Nanobody recognition of a Myroides adenylyltransferase/cytidyltransferase family protein

The target is an adenylyltransferase/cytidyltransferase family protein from Myroides, possibly a single domain of it: MKTGITFIAFDHLHAGYISMLEEAKSQCDYLIVGLQTNPNNKKDYKVLTPKSLVERYIQLNACKYVDEIVPYITDQDLEDIMCSFNIDVRIIGEEYKGKNFTAKSYCLKKGIEIYYNKR

The starting nanobody, numbered sequentially along its chain, is: QVQLVESGGGLVQVGGSLRLSCVVSGSNVTFSTWGWYRQAPGKRREMVADINFLGLTNYAGSVKGRFTISRDNAKKTSYLQMNNVKPEDTGVYYCRLKLGGDYWGQGTQVTVSS

The predicted pose of the binder on its target:
């Protein structure tokens, strides 16, 4: 089973995000999605509101391309998530080609494939 | 190897309370999602409750306000507190751990008697 992971922050799950998730799912058999609970700010465990998080979680959970959702708050949470699962491919937007991003060095160290999502 | 063991099932009177436990061995559960499911004879297995690593919960409508799911990462345990039980709560209760895939317990029988 090839396990992929991608991390997203969104207000509403519009068609553009669904297309990105479809492409991410095409790279693996099981897609884990890290859902950032507060994309703008705080480096602690607080969420903006339970309703806003719950609404975004429900939208994402309804997407047929998503097999597992793990909410996270901080960059450290993201790194901890990468270490806690047996990940075969990290999917990230192509705007990060040639740039640093959270847990990139972990992916390189462990031989995790990095797929740059084009759509 | 990940193993899930449920306990706390048994006979309970209508209106009574029961607490189910699910203990995990063989893995770190920090970023997991715990779920409790149930199945009555001749019926589909149905979701009862789940809780993610941030403590966000979801409940089936039939158990809202009566059942409470919780988790204790230090003990690698999830609990389902069942209050004000009804005859329709009778069934086998299964613990589910979602952690890069699905892991299921063997189930524990809950029987609600009048």

All structures and changes in binding described here are computational predictions, and none has been checked by experiment.

The first variant carries Phe53Arg in CDR2 and ranks far worse than the starting nanobody, which serves as the baseline. The binder's Phe53 rests against Val70 and Pro71, two nonpolar residues on a strand of the target. With arginine there, the nanobody has no reliable placement. A likely reason is that a flexible, charged side chain covers this patch poorly and is costly to withdraw from water.

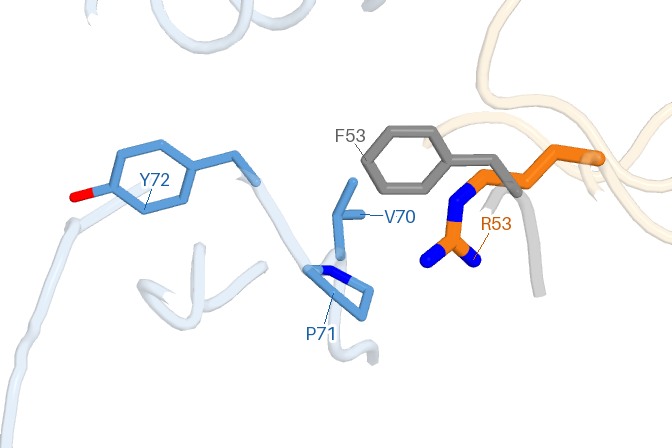
Phe53Arg is shown near Val70, Pro71 and Tyr72, with the old side chain gray, the new one orange and the target's residues blue. Only one of the repeated predictions is pictured each time, with dashes for its possible hydrogen bonds; the text counts only contacts that most of the models share.

Combining Lys98Arg, Leu99Ile and Gly100Leu in CDR3 gives a variant predicted to bind much worse. In the baseline, Lys98 hydrogen-bonds to the backbone of the target's Asp67 and lies against Glu68, Leu99 touches Phe85, and the backbone of Gly100 hydrogen-bonds to Glu68. The variant has no well-defined binding position. Three neighbouring contact residues change at once, so the loss cannot be assigned to any one.

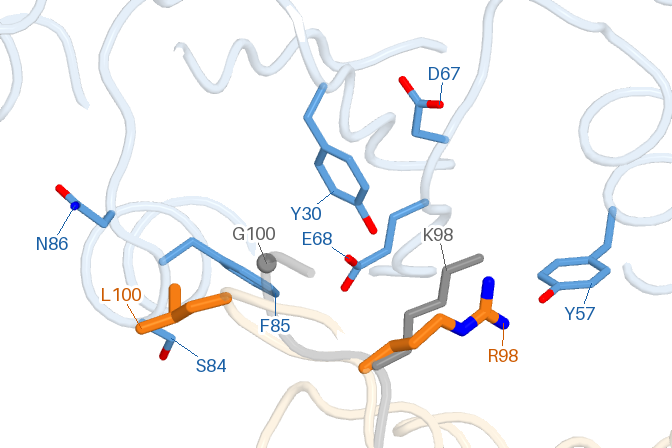
Gly100Leu and Lys98Arg are shown with target residues including Tyr30, Asp67, Glu68 and Phe85.

Leu54Gly, Leu56Ile and Lys98Ala together rank far lower than the baseline, and the model cannot dock the variant with confidence. The two CDR2 leucines have little contact to lose: Leu54 only grazes the target's Thr37, and Leu56 has no consistent partner. Suspicion therefore falls on Lys98Ala, which removes the amino group and most of the chain that lies along Glu68, although a glycine at 54 could also loosen CDR2.

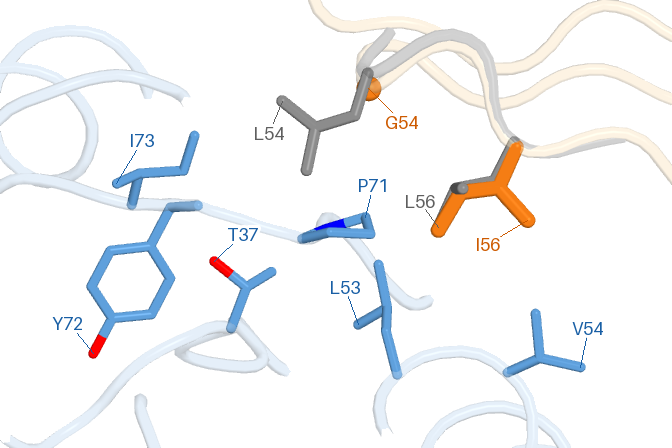
Leu54Gly and Leu56Ile are shown with target residues including Thr37, Leu53, Val54 and Pro71.

The combination of Phe31His, Asn58Glu and Gly100Glu is predicted to be very harmful, leaving the complex without a dependable geometry. The binder's Phe31, in CDR1, sits against Val70, Asp80 and Ile81, a largely nonpolar surface that histidine may suit less well. Asn58 makes no lasting contact. Gly100Glu introduces a negative charge where the loop meets the target's Glu68, so repulsion is another possible cause.

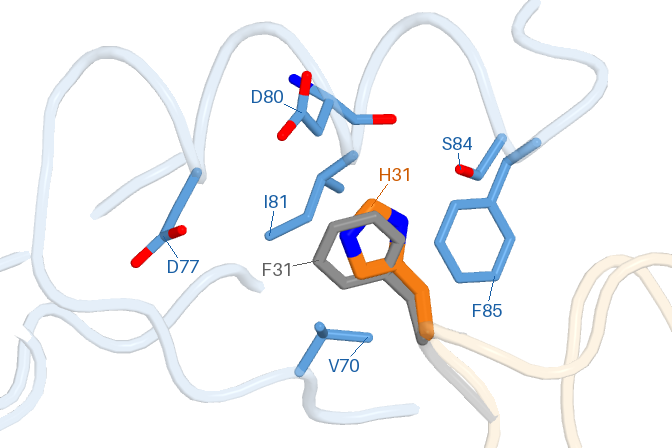
Phe31His is shown with target residues including Val70, Asp80, Ile81 and Phe85.

Gly100Ala, made alone, is predicted to impair binding severely. It adds only a methyl group to the residue whose backbone bonds to the target's Glu68, yet no convincing complex remains. Glycine can approach a surface closely and adopt backbone angles unfavorable to other residues, and CDR3 probably relies on one or both properties here. This could also account for the earlier losses involving position 100.

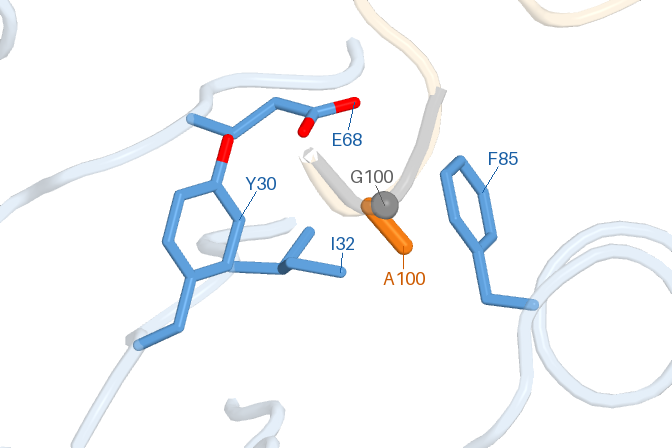
Gly100Ala is shown with the target's Tyr30, Ile32, Glu68 and Phe85.

A variant with Phe31Arg, Phe53Ile and Asp102Pro ranks better. Arg31 keeps the contacts with the target's Val70 and Ile81 but not Asp80, and Ile53 keeps Pro71 but not Val70. The new contacts come from CDR3, where Asp102 had no regular partner and Pro102 now nestles against the target's Met1 and Tyr30. Proline offers a nonpolar ring, stiffens the loop and removes a negative charge near the acidic Asp67 and Glu68. It is a plausible source of the gain, but the mutations are not tested separately. All three enter the baseline.

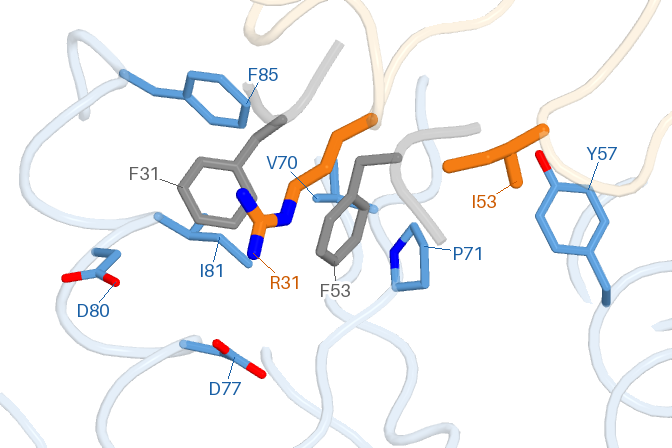
Phe31Arg and Phe53Ile are shown with target residues including Val70, Pro71, Asp77 and Ile81.

Leu54Met with Asn58Lys is predicted to improve binding. In the current baseline, the binder's Leu54 touches the target's Tyr57. The longer, more flexible methionine holds that contact and also reaches Leu53 on the same helix. Position 58 stays out of steady contact with either side chain, so the added nonpolar packing is the more evident explanation, though an indirect effect of the lysine is possible. Both mutations are carried forward.

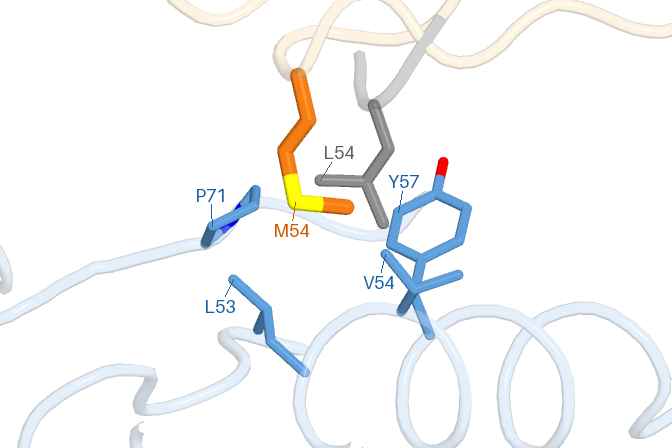
Leu54Met is shown with the target's Leu53, Val54, Tyr57 and Pro71.

With Lys98His, the nanobody ranks far worse and its position on the target becomes uncertain. Lysine has the length to run along the target's Glu68 and donate a hydrogen bond to the backbone of Asp67, and its charge complements both residues. Histidine is shorter, stiffer and mostly neutral. The earlier variant containing Lys98Arg also lost ground, but its other mutations leave open whether a different positive residue could serve.

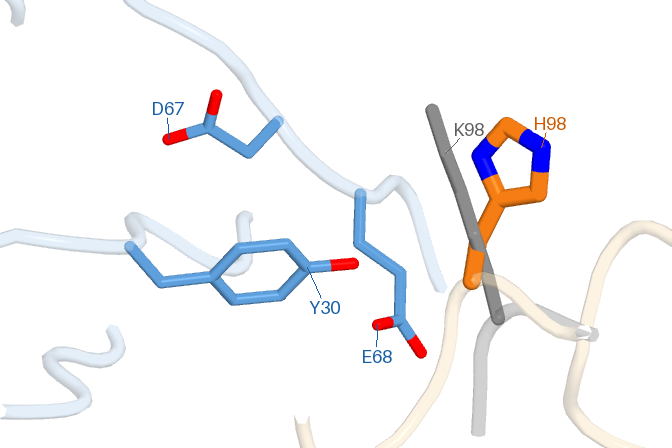
Lys98His is shown with the target's Tyr30, Asp67 and Glu68.

Gly100Trp is predicted to bind far worse than the baseline. The backbone hydrogen bond from the binder's Gly100 to the target's Glu68 can no longer be established, because the variant lacks a trustworthy docked structure. A large ring offers more surface for packing, but that seems of no use where even alanine is not accommodated.

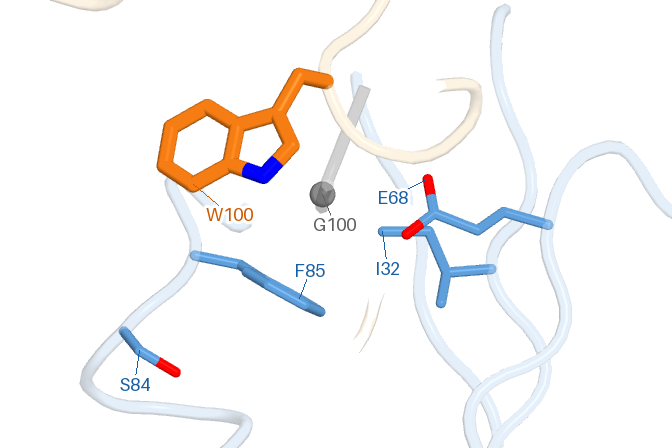
Gly100Trp is shown with the target's Ile32, Glu68, Ser84 and Phe85.

Gly100Arg ranks much lower, with no settled arrangement of the two proteins. In principle, arginine could form a salt bridge with the target's Glu68, the partner of the glycine backbone. The result suggests that a complementary charge cannot make up for the lost closeness or backbone freedom.

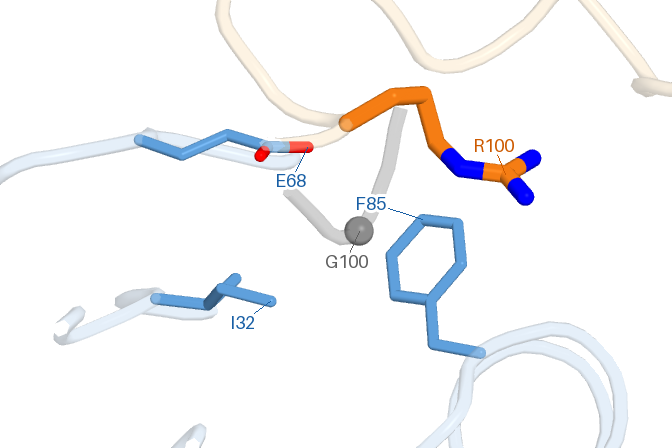
Gly100Arg is shown with the target's Ile32, Glu68 and Phe85.

Pro102Arg is predicted to be strongly harmful. It replaces the compact ring that lies against the target's Met1 and Tyr30 with a long, charged chain, and the predicted complex becomes unreliable. This single mutation shows that proline matters in the baseline, probably through its packing or its restraint of CDR3. It also suggests that removing the original aspartate's charge is not enough by itself.

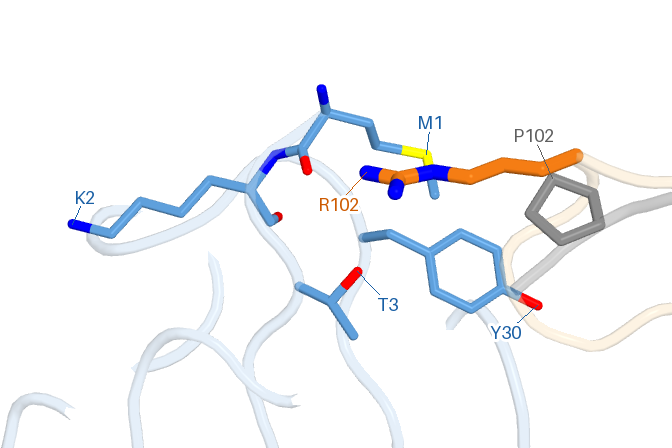
Pro102Arg is shown with the target's Met1, Lys2, Thr3 and Tyr30.

The variant combining Leu99Ile, Gly100Ser and Gly101Ser ranks far below the baseline and cannot be placed securely. Before the change, the binder's Leu99 meets the target's Phe85, and both glycines hydrogen-bond to Glu68 through their backbones. Serine is about as small as alanine, so Gly100Ser could explain the whole loss. The result says little about positions 99 and 101 individually.

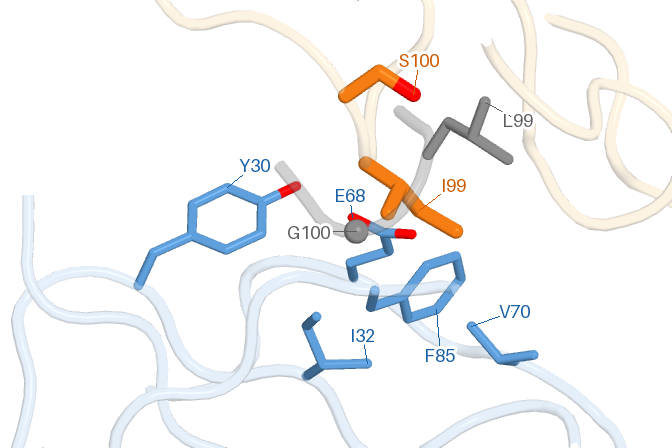
Leu99Ile and Gly100Ser are shown with target residues including Ile32, Glu68, Val70 and Phe85.

Arg31Tyr with Leu56Ile is predicted to bind much worse. Tyr31 retains the arginine's contacts with the target's Val70 and Ile81 and adds Asp80 and Phe85, while Ile56 touches Val54 just as Leu56 does. The binder's Asn52 also gains a hydrogen bond to Tyr57, and Met54 reaches Pro71. However, Pro102 loses both Met1 and Tyr30. The nanobody may have shifted at the expense of CDR3, but the contacts do not fully explain so large a drop, and neither mutation is isolated.

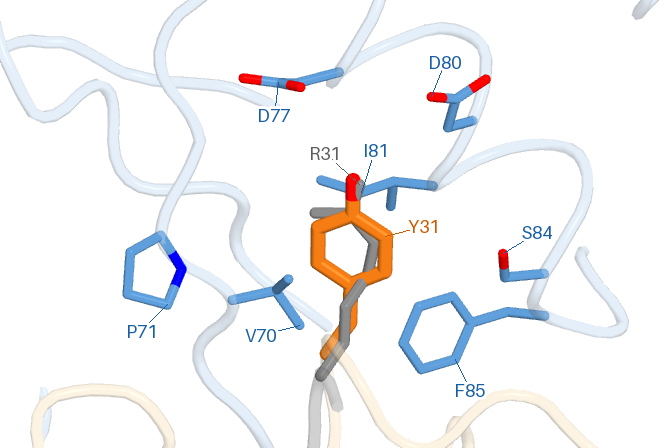
Arg31Tyr is shown with target residues including Val70, Asp80, Ile81 and Phe85.

Asn52Val and Gly100Asn together are predicted to impair binding greatly, and no credible binding mode emerges. The binder's Asn52 ordinarily rests against the target's Tyr57, while Gly100 bonds to Glu68. Asparagine is often the best stand-in for a glycine with unusual backbone angles, so lack of room may be the problem at position 100. The accompanying valine keeps that inference tentative.

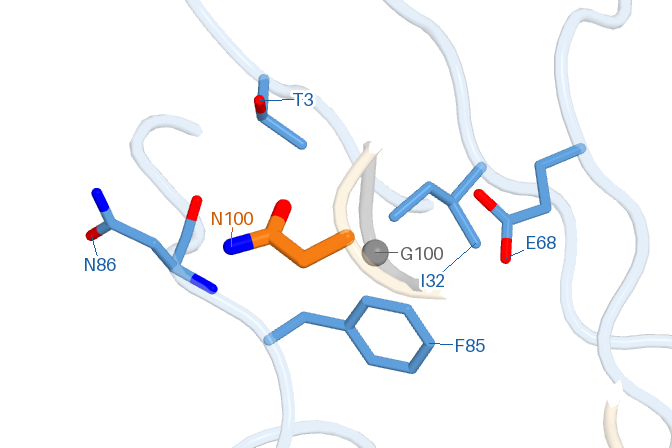
Gly100Asn is shown with target residues including Ile32, Glu68 and Phe85.

The single mutation Ile53Trp ranks far better. The binder's Ile53 touches only the target's Pro71, whereas tryptophan spreads across Thr37, Leu53, Tyr57, Val70 and Pro71 and hydrogen-bonds to the backbone of Ile69. Its broad ring appears to fill a mostly nonpolar space between helix and strand, with the ring NH as the likely hydrogen-bond donor. That reading also fits the poor result with arginine here. Nearby, the binder's Arg31 leaves Val70 to lie against Pro71 and bond to its backbone, and Met54 adds a contact with the target's Val54. Trp53 joins the baseline.

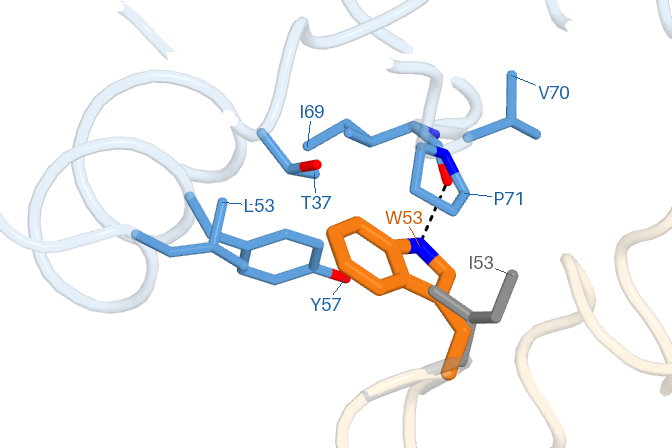
Ile53Trp is shown with the target's Thr37, Leu53, Tyr57, Ile69, Val70 and Pro71.

Arg31Met is predicted to be harmless, ranking about level with the baseline. Arginine now forms a salt bridge with the target's Asp77 as well as the hydrogen bond to Pro71. Methionine gives up both, keeps the packing against Pro71 and Ile81, and adds Val70 and Phe85. Nonpolar contact seems to compensate for the lost polar interactions. With no clear gain, Arg31 stays.

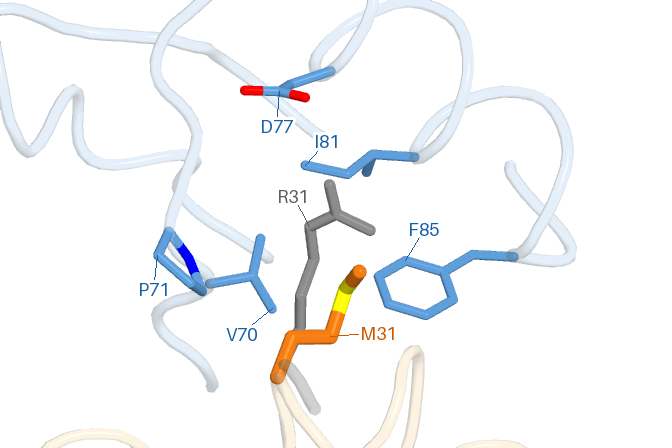
Arg31Met is shown with the target's Val70, Pro71, Asp77, Ile81 and Phe85.

Asn52Ile leaves the ranking essentially unchanged. Both side chains lie against the target's Tyr57, so this contact appears not to require a polar group. Tolerance of a branched, nonpolar residue also points to Gly100Asn as the likelier cause of the earlier loss with Asn52Val. The baseline keeps Asn52.

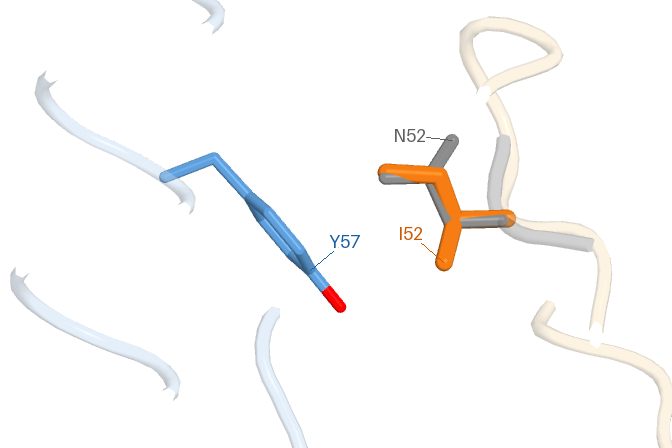
Asn52Ile is shown with the target's Tyr57.

The best design overall carries Phe31Arg, Phe53Trp, Leu54Met, Asn58Lys and Asp102Pro. It ranks far higher than the starting nanobody, and its interface is predicted with confidence. Its sequence is: QVQLVESGGGLVQVGGSLRLSCVVSGSNVTRSTWGWYRQAPGKRREMVADINWMGLTKYAGSVKGRFTISRDNAKKTSYLQMNNVKPEDTGVYYCRLKLGGPYWGQGTQVTVSS

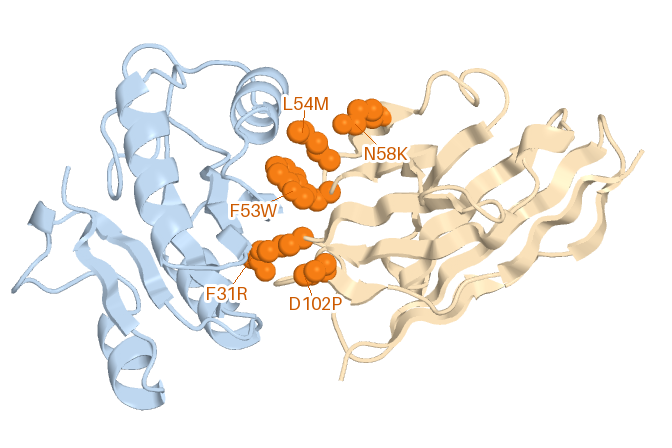
The whole final complex is shown with the target pale blue, the binder pale orange and the side chains that differ from the start as orange spheres.

The predictions favor a binder that fills the target's nonpolar surface with CDR2 while holding CDR3 close against Asp67 and Glu68. The clearest gain comes from tryptophan at position 53, which spans the target's Leu53, Tyr57, Val70 and Pro71 and bonds to the backbone of Ile69. Met54 and Leu56 extend the nonpolar cover along the target's helix. Position 52 accepts asparagine or isoleucine, and position 31 accepts the long, flexible arginine or methionine against Pro71 and Ile81.

In CDR3, the predictions favor lysine at 98 for reach and charge, glycine at 100 for a close backbone approach, and proline at 102 against the target's Met1 and Tyr30. Leu99 and Gly101 also bond to Glu68 through their backbones and are best retained, although neither is tested alone. They disfavor every replacement tried for Gly100, histidine at 98, and arginine at 53 or 102, and they caution against gaining contacts elsewhere at the cost of those made by CDR3.